Researcher: The target is the molybdopterin synthase sulfur carrier subunit from Chloroflexota, and the starting design is a 93-residue minibinder.

Target: MQIRAYATLRDIMGRSTIEMAVGAGTTAGQVLARLSAGHPGLREKLWDADGQLTGFVTVLLNGRALEYLNGLDTLVADDDTMSLFPPVGGG

Starting design: NNDPQEVLERFLSPDGEIYTLRIRAGGEIYQVSLADVEPRPGALRAALLIRSARSLELFEMDVPPDTDFSSEATRERVVLQALREFREEKRRQ

Predicted structure:
């Protein structure tokens, strides 16, 4: 699958796009955990002390935010695209 | 004129990097953020996050390579165009 970093997250990940192979039954949470292990600056922005998403980074799968799918339990496929955005303004 | 888009509020993030409009269109309220602009061959690629009552979605579009995103009027025009195209695409689905 492809993972795309936008805006200031490109600097944290060192590149705009990462390829990650995923097997059947892989969840978005597992993808994010694997990505965090390789990028410590991203881990701090994604995860709180309880291991939950902070909401600081917007995570989308195929253009839709995870909160409107099945959250961290959302299943992913090897042809999917995950997009990561920093916090956006507006109230 | 048969599908007006009314800008209700304009926001700029404290760091000045993310431009957001709150827009009424088609009986719904949208919050649309111009979240990133990246060069590509022959264009600039704008990435927008479009929030409605029931979704948050990424919308991407190409604009002319000489588009001046330092201009607020230009950012507003691009955001409004993106929402119009997004809504048109949703009607076709």

Where is the site?

Modeller: It spans the target's strand residues Y6, L60 and F85, the G63–A65 loop and the tail around V88. All structures and binding changes here are computed predictions, not laboratory measurements.

Researcher: What do the binder replacements F11M, T20S and L48N do?

Modeller: F11 rests on target G90, T20 grazes G89, and L48 has no steady partner. The variant ranks far worse. It has no reliable placement, so the cause is unclear.

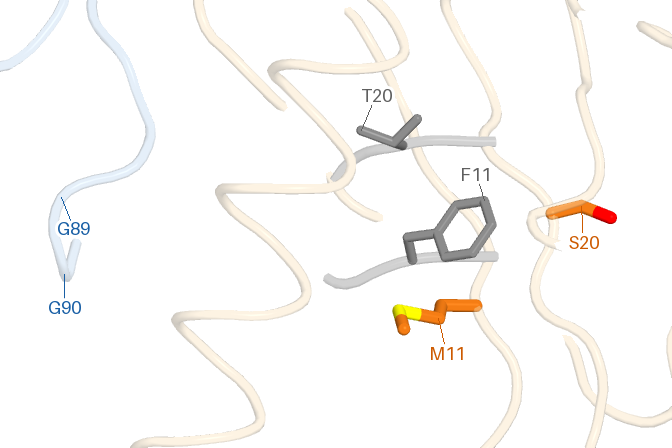
F11M and T20S near target G89 and G90, with old side chains gray, new ones orange and target residues blue. Throughout, dashed lines are the polar contacts of just the one model drawn; a bond that most other predictions lack is treated as absent in the text.

Researcher: And A35T, L49Y and E57A?

Modeller: A35 touches target F85, L49 nestles among L60, F85 and V88, and E57 meets R64. These are predicted to be very harmful. The binding arrangement becomes uncertain; tyrosine may be too bulky for leucine's place.

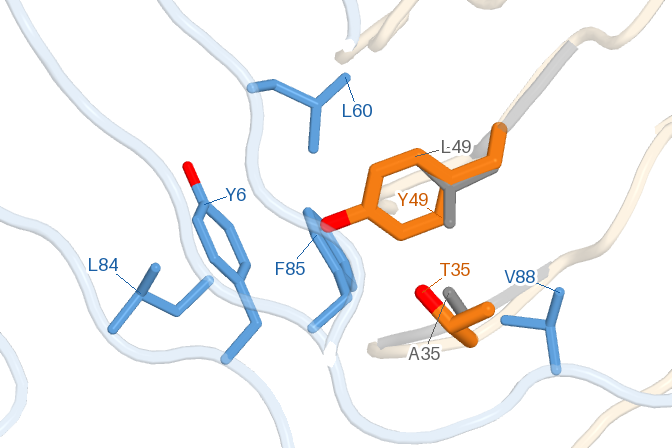
L49Y and A35T, overlaid on the earlier pose, with target L60, F85 and V88.

Researcher: What about Q31Y, S55W and L56D?

Modeller: Q31 skims the target's tail and S55 skims Y68, while L56 lies against Y68 and A65, sharing a backbone hydrogen bond with the latter. This is a much poorer predicted binder, with no dependable pose. Charge in that nonpolar contact is a plausible cost.

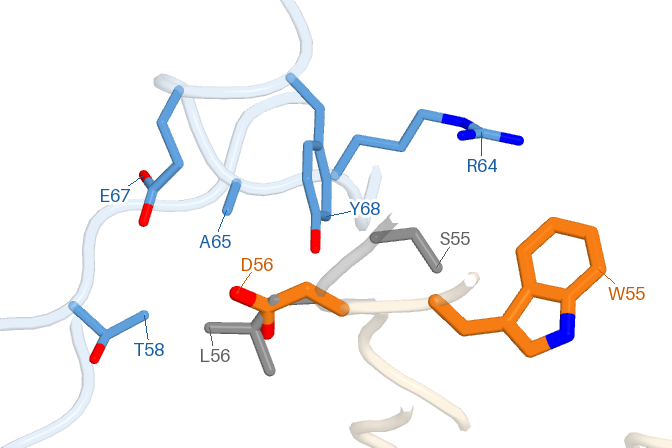
L56D and S55W near target A65 and Y68.

Researcher: How do F11I, A35F and A47E fare?

Modeller: The old residues touch target G90, F85, and Y6 with F85, respectively. The variant ranks worse. I11 meets G89, F35 spreads over Y6, F85, P86 and V88, and E47 pairs with R4 and hydrogen-bonds to Y6. However, binder D36 loses its hydrogen bond to A7 and L58 leaves F85, which may outweigh the gains.

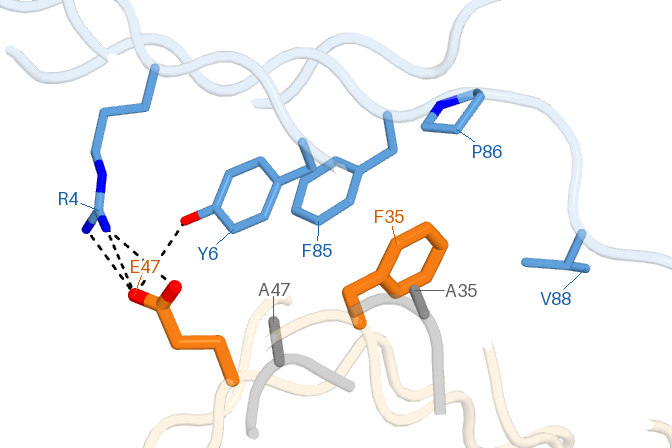
A35F and A47E with target R4, Y6 and F85.

Researcher: What happens with D36F, L58Q and E60F?

Modeller: D36 forms a salt bridge with target R10 and a hydrogen bond to A7's backbone. L58 pairs with G63's backbone and touches F85; E60 hydrogen-bonds to Y6. A far weaker binder is expected. Both phenylalanines touch Y6 but cannot supply those polar links, and Q58 trades F85 for a hydrogen bond to S83, probably a poor exchange.

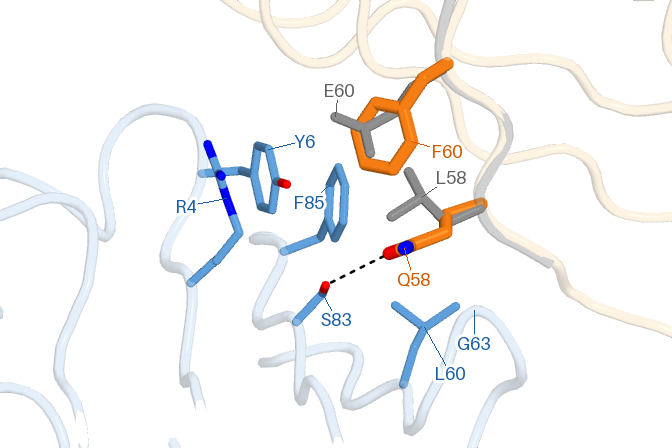
L58Q and E60F near target Y6, S83 and F85.

Researcher: And S33W, A35Y and E38H?

Modeller: S33 touches target V88, A35 touches F85, and E38 brushes R10 and S16. The set is predicted to be deleterious. Y35 extends to V88 and hydrogen-bonds to P86's backbone, but binder I18 loses V88 and A47 loses F85. W33, still against V88, may crowd the tail.

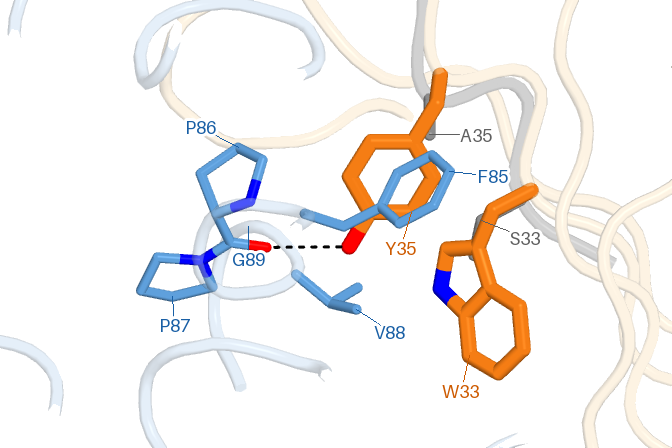
A35Y and S33W beside target F85 through G89.

Researcher: What about I29E, A35Y and P41E?

Modeller: Only A35 has a steady target contact, with F85. This variant ranks better and becomes the running best. Y35 again covers F85, P86 and V88, its hydroxyl well suited to bonding with P86's backbone. That may outweigh losses such as binder E60's bond to Y6, though the glutamates could contribute without touching the target.

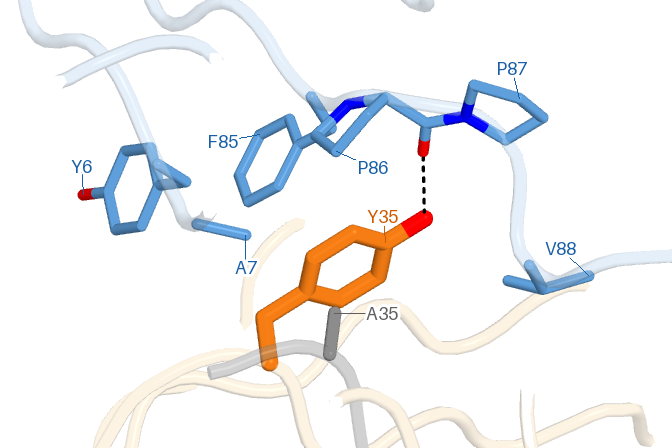
A35Y with target F85, P86 and V88.

Researcher: From there, what do R51E, S55V and L56V do?

Modeller: R51 forms a salt bridge with target E67, S55 grazes Y68, and L56 touches T58, A65 and Y68. They give a poorer predicted binder. V56 keeps A65 and Y68, but E51 has no partner, and binder D36 loses its bond to A7. Putting an acid near E67 is a likely cost.

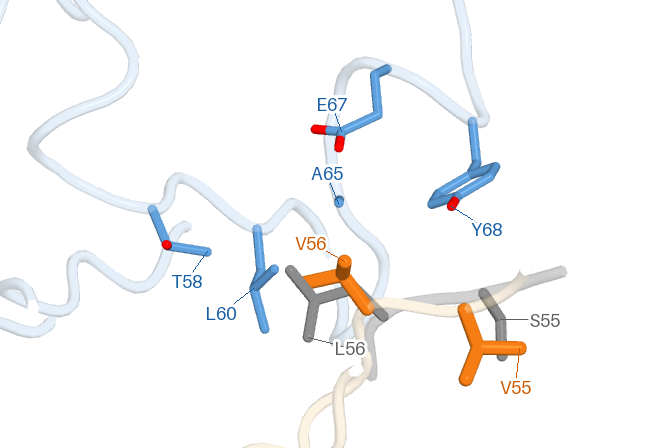
L56V and S55V near target A65, E67 and Y68.

Researcher: And L49K, L56D and E57W?

Modeller: L49 sits against target L60 and F85, L56 against T58, A65 and Y68, and E57 pairs with R64. The variant ranks far worse. K49 loses L60, D56 loses Y68 and the backbone bond to A65, and W57 gives up the salt bridge. Charges probably suit this nonpolar patch badly.

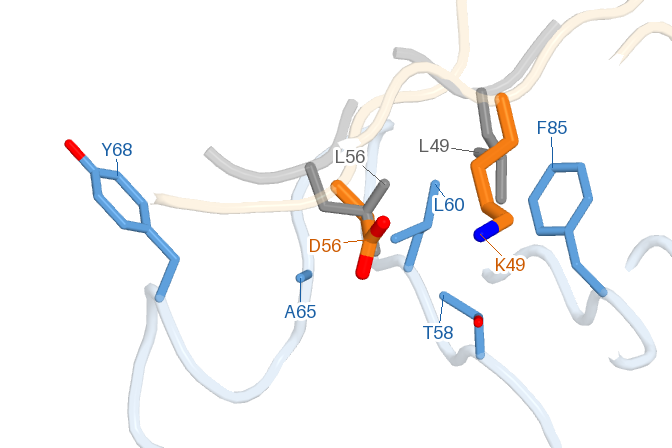
L56D and L49K with target T58, L60, A65 and F85.

Researcher: How about S13D, I18H and Q31F?

Modeller: I18 leans on target V88, which S13 and Q31 only brush. The replacements are predicted to be harmful. H18 merely skims P87 and G89, D13 and F31 find no partner, and binder F11 also leaves V88. Losing nonpolar cover there may explain it.

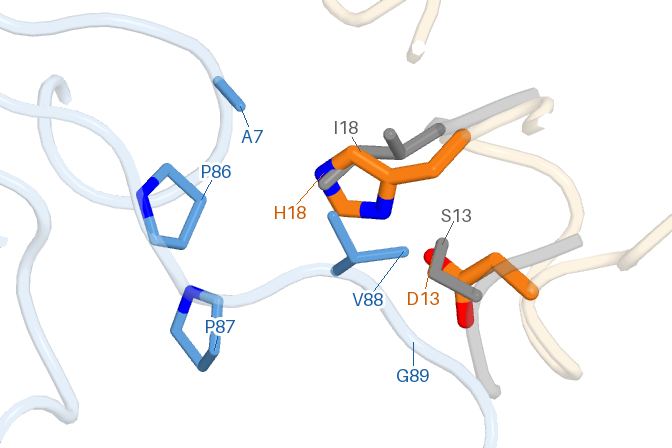
I18H and S13D near target P87, V88 and G89.

Researcher: What of F11L, E17T and R54L?

Modeller: F11 touches target V88, E17 grazes A7 and T8, and R54 grazes Y68. These are predicted to be about neutral, and the running best stays. L11 and T17 have no steady partner, while binder E60 regains its bond to Y6. F11's contact therefore seems dispensable.

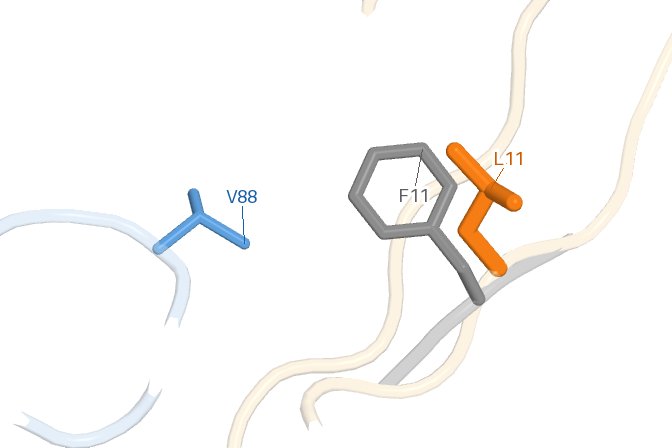
F11L beside target V88.

Researcher: And L34R, A43G and L56V?

Modeller: Only L56 holds the target, at T58, A65 and Y68. This is expected to be a stronger binder and becomes the running best. V56 keeps Y68 and the backbone bond to A65. Binder L49 and R51 now reach T58, and Y35 swaps V88 for Y6. Valine may leave its neighbours room, but it also appears in a poorer variant, and R34 and G43 could act indirectly.

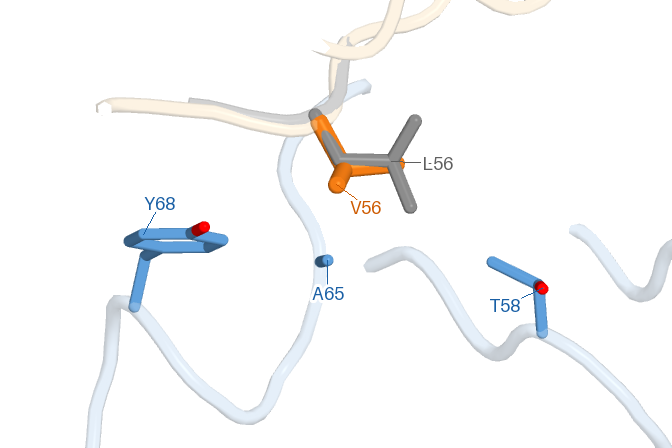
L56V with target T58, A65 and Y68.

Researcher: What do Q5E, F11E and A46V do to that design?

Modeller: F11 touches target V88; the others have no steady contact. The variant ranks worse. E11 only skims the tail's glycines. Since leucine there also loses V88 without apparent harm, added charge or an indirect effect may be responsible.

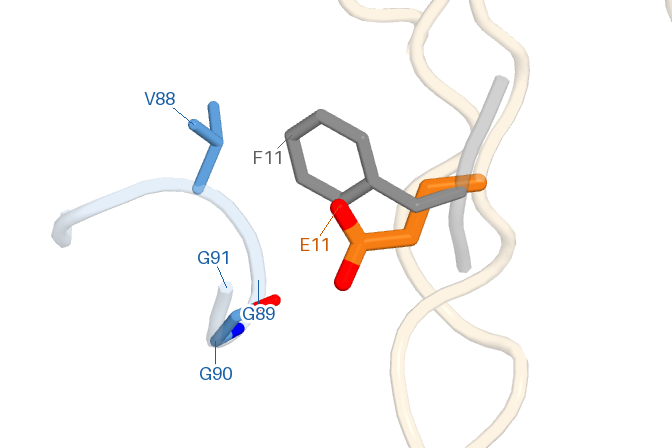
F11E near target V88 through G91.

Researcher: What about D36N, E57N and E60F?

Modeller: D36 bonds to target A7 and R10, E57 brushes the loop around G63, and E60 now pairs with R4. The prediction is a much weaker binder. N36 keeps the hydrogen bond to A7, but both salt bridges disappear, suggesting that the charges matter.

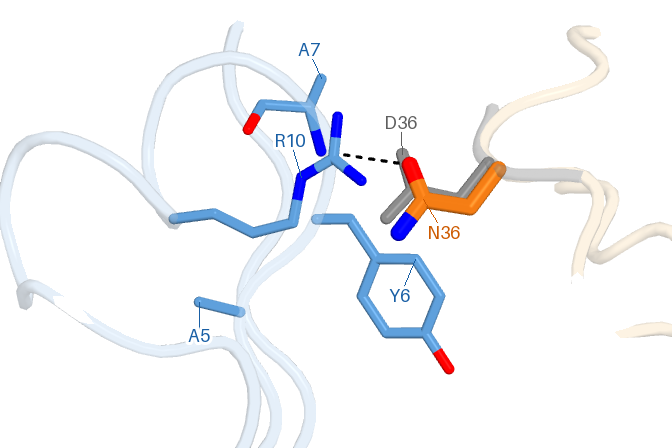
D36N with target Y6, A7 and R10.

Researcher: And D36E, L49Y and R51S?

Modeller: D36 holds target A7 and R10, L49 meets T58, L60 and F85, and R51 hydrogen-bonds to T58. These are predicted to be strongly deleterious. No trustworthy pose emerges. Tyrosine may again be too large, or glutamate too long.

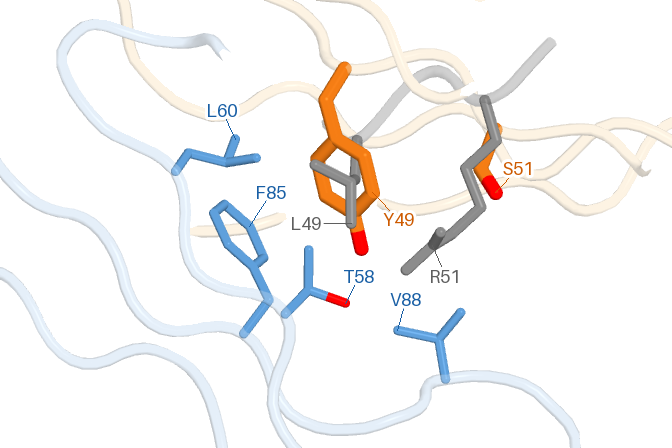
L49Y and R51S near target T58, L60 and F85.

Researcher: How do F11Y, S55R and E57M compare?

Modeller: F11 touches target V88, S55 grazes Y68, and E57 skims L60, G63 and R64. The variant ranks worse. The contacts are essentially unchanged and do not explain why.

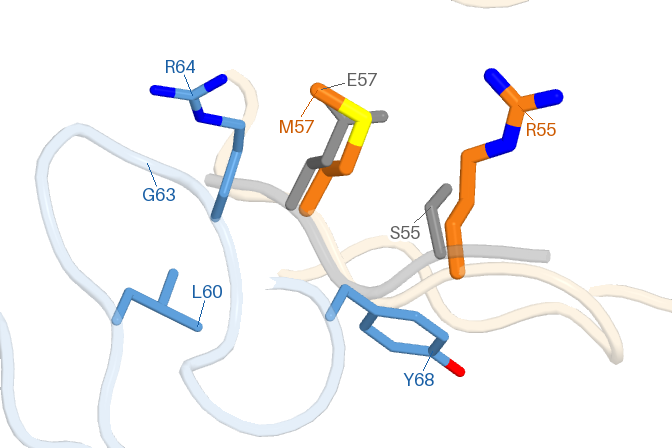
E57M and S55R near target R64 and Y68.

Researcher: Which design is best overall?

Modeller: The one carrying I29E, L34R, A35Y, P41E, A43G and L56V. It ranks better than the start, with a confidently predicted interface.

Final design: NNDPQEVLERFLSPDGEIYTLRIRAGGEEYQVSRYDVEPREGGLRAALLIRSARSVELFEMDVPPDTDFSSEATRERVVLQALREFREEKRRQ

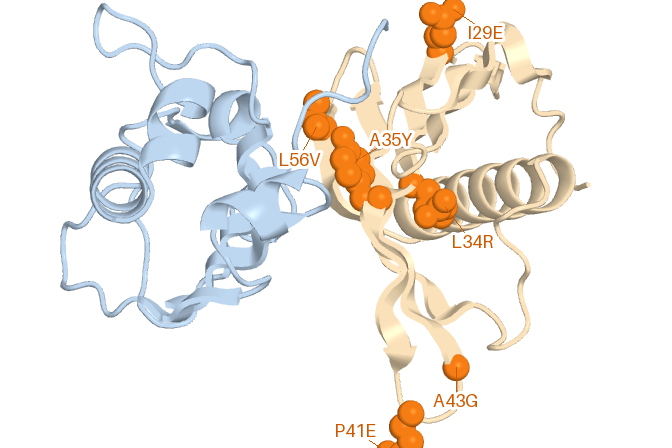
The final complex, target pale blue and binder pale orange, with side chains that differ from the start as orange spheres.

Researcher: What does this target want from a binder?

Modeller: Replacements come in groups, so individual preferences are inferences. The predictions favor a binder strand whose positions 56 and 58 pair with the backbone of target A65 and G63. They favor aliphatic side chains at binder L49, V56 and L58, covering target L60, Y68 and F85, and at I18, against V88. Tyrosine at binder 35 suits target Y6, F85 and P86, with small A47 nearby. Binder D36 and E60 supply acids for target R10 and R4, and R51 offers a hydrogen bond to T58. Avoid charge at 49 or 56, an aromatic ring at 49, an acid at 51, and replacing D36 or E60.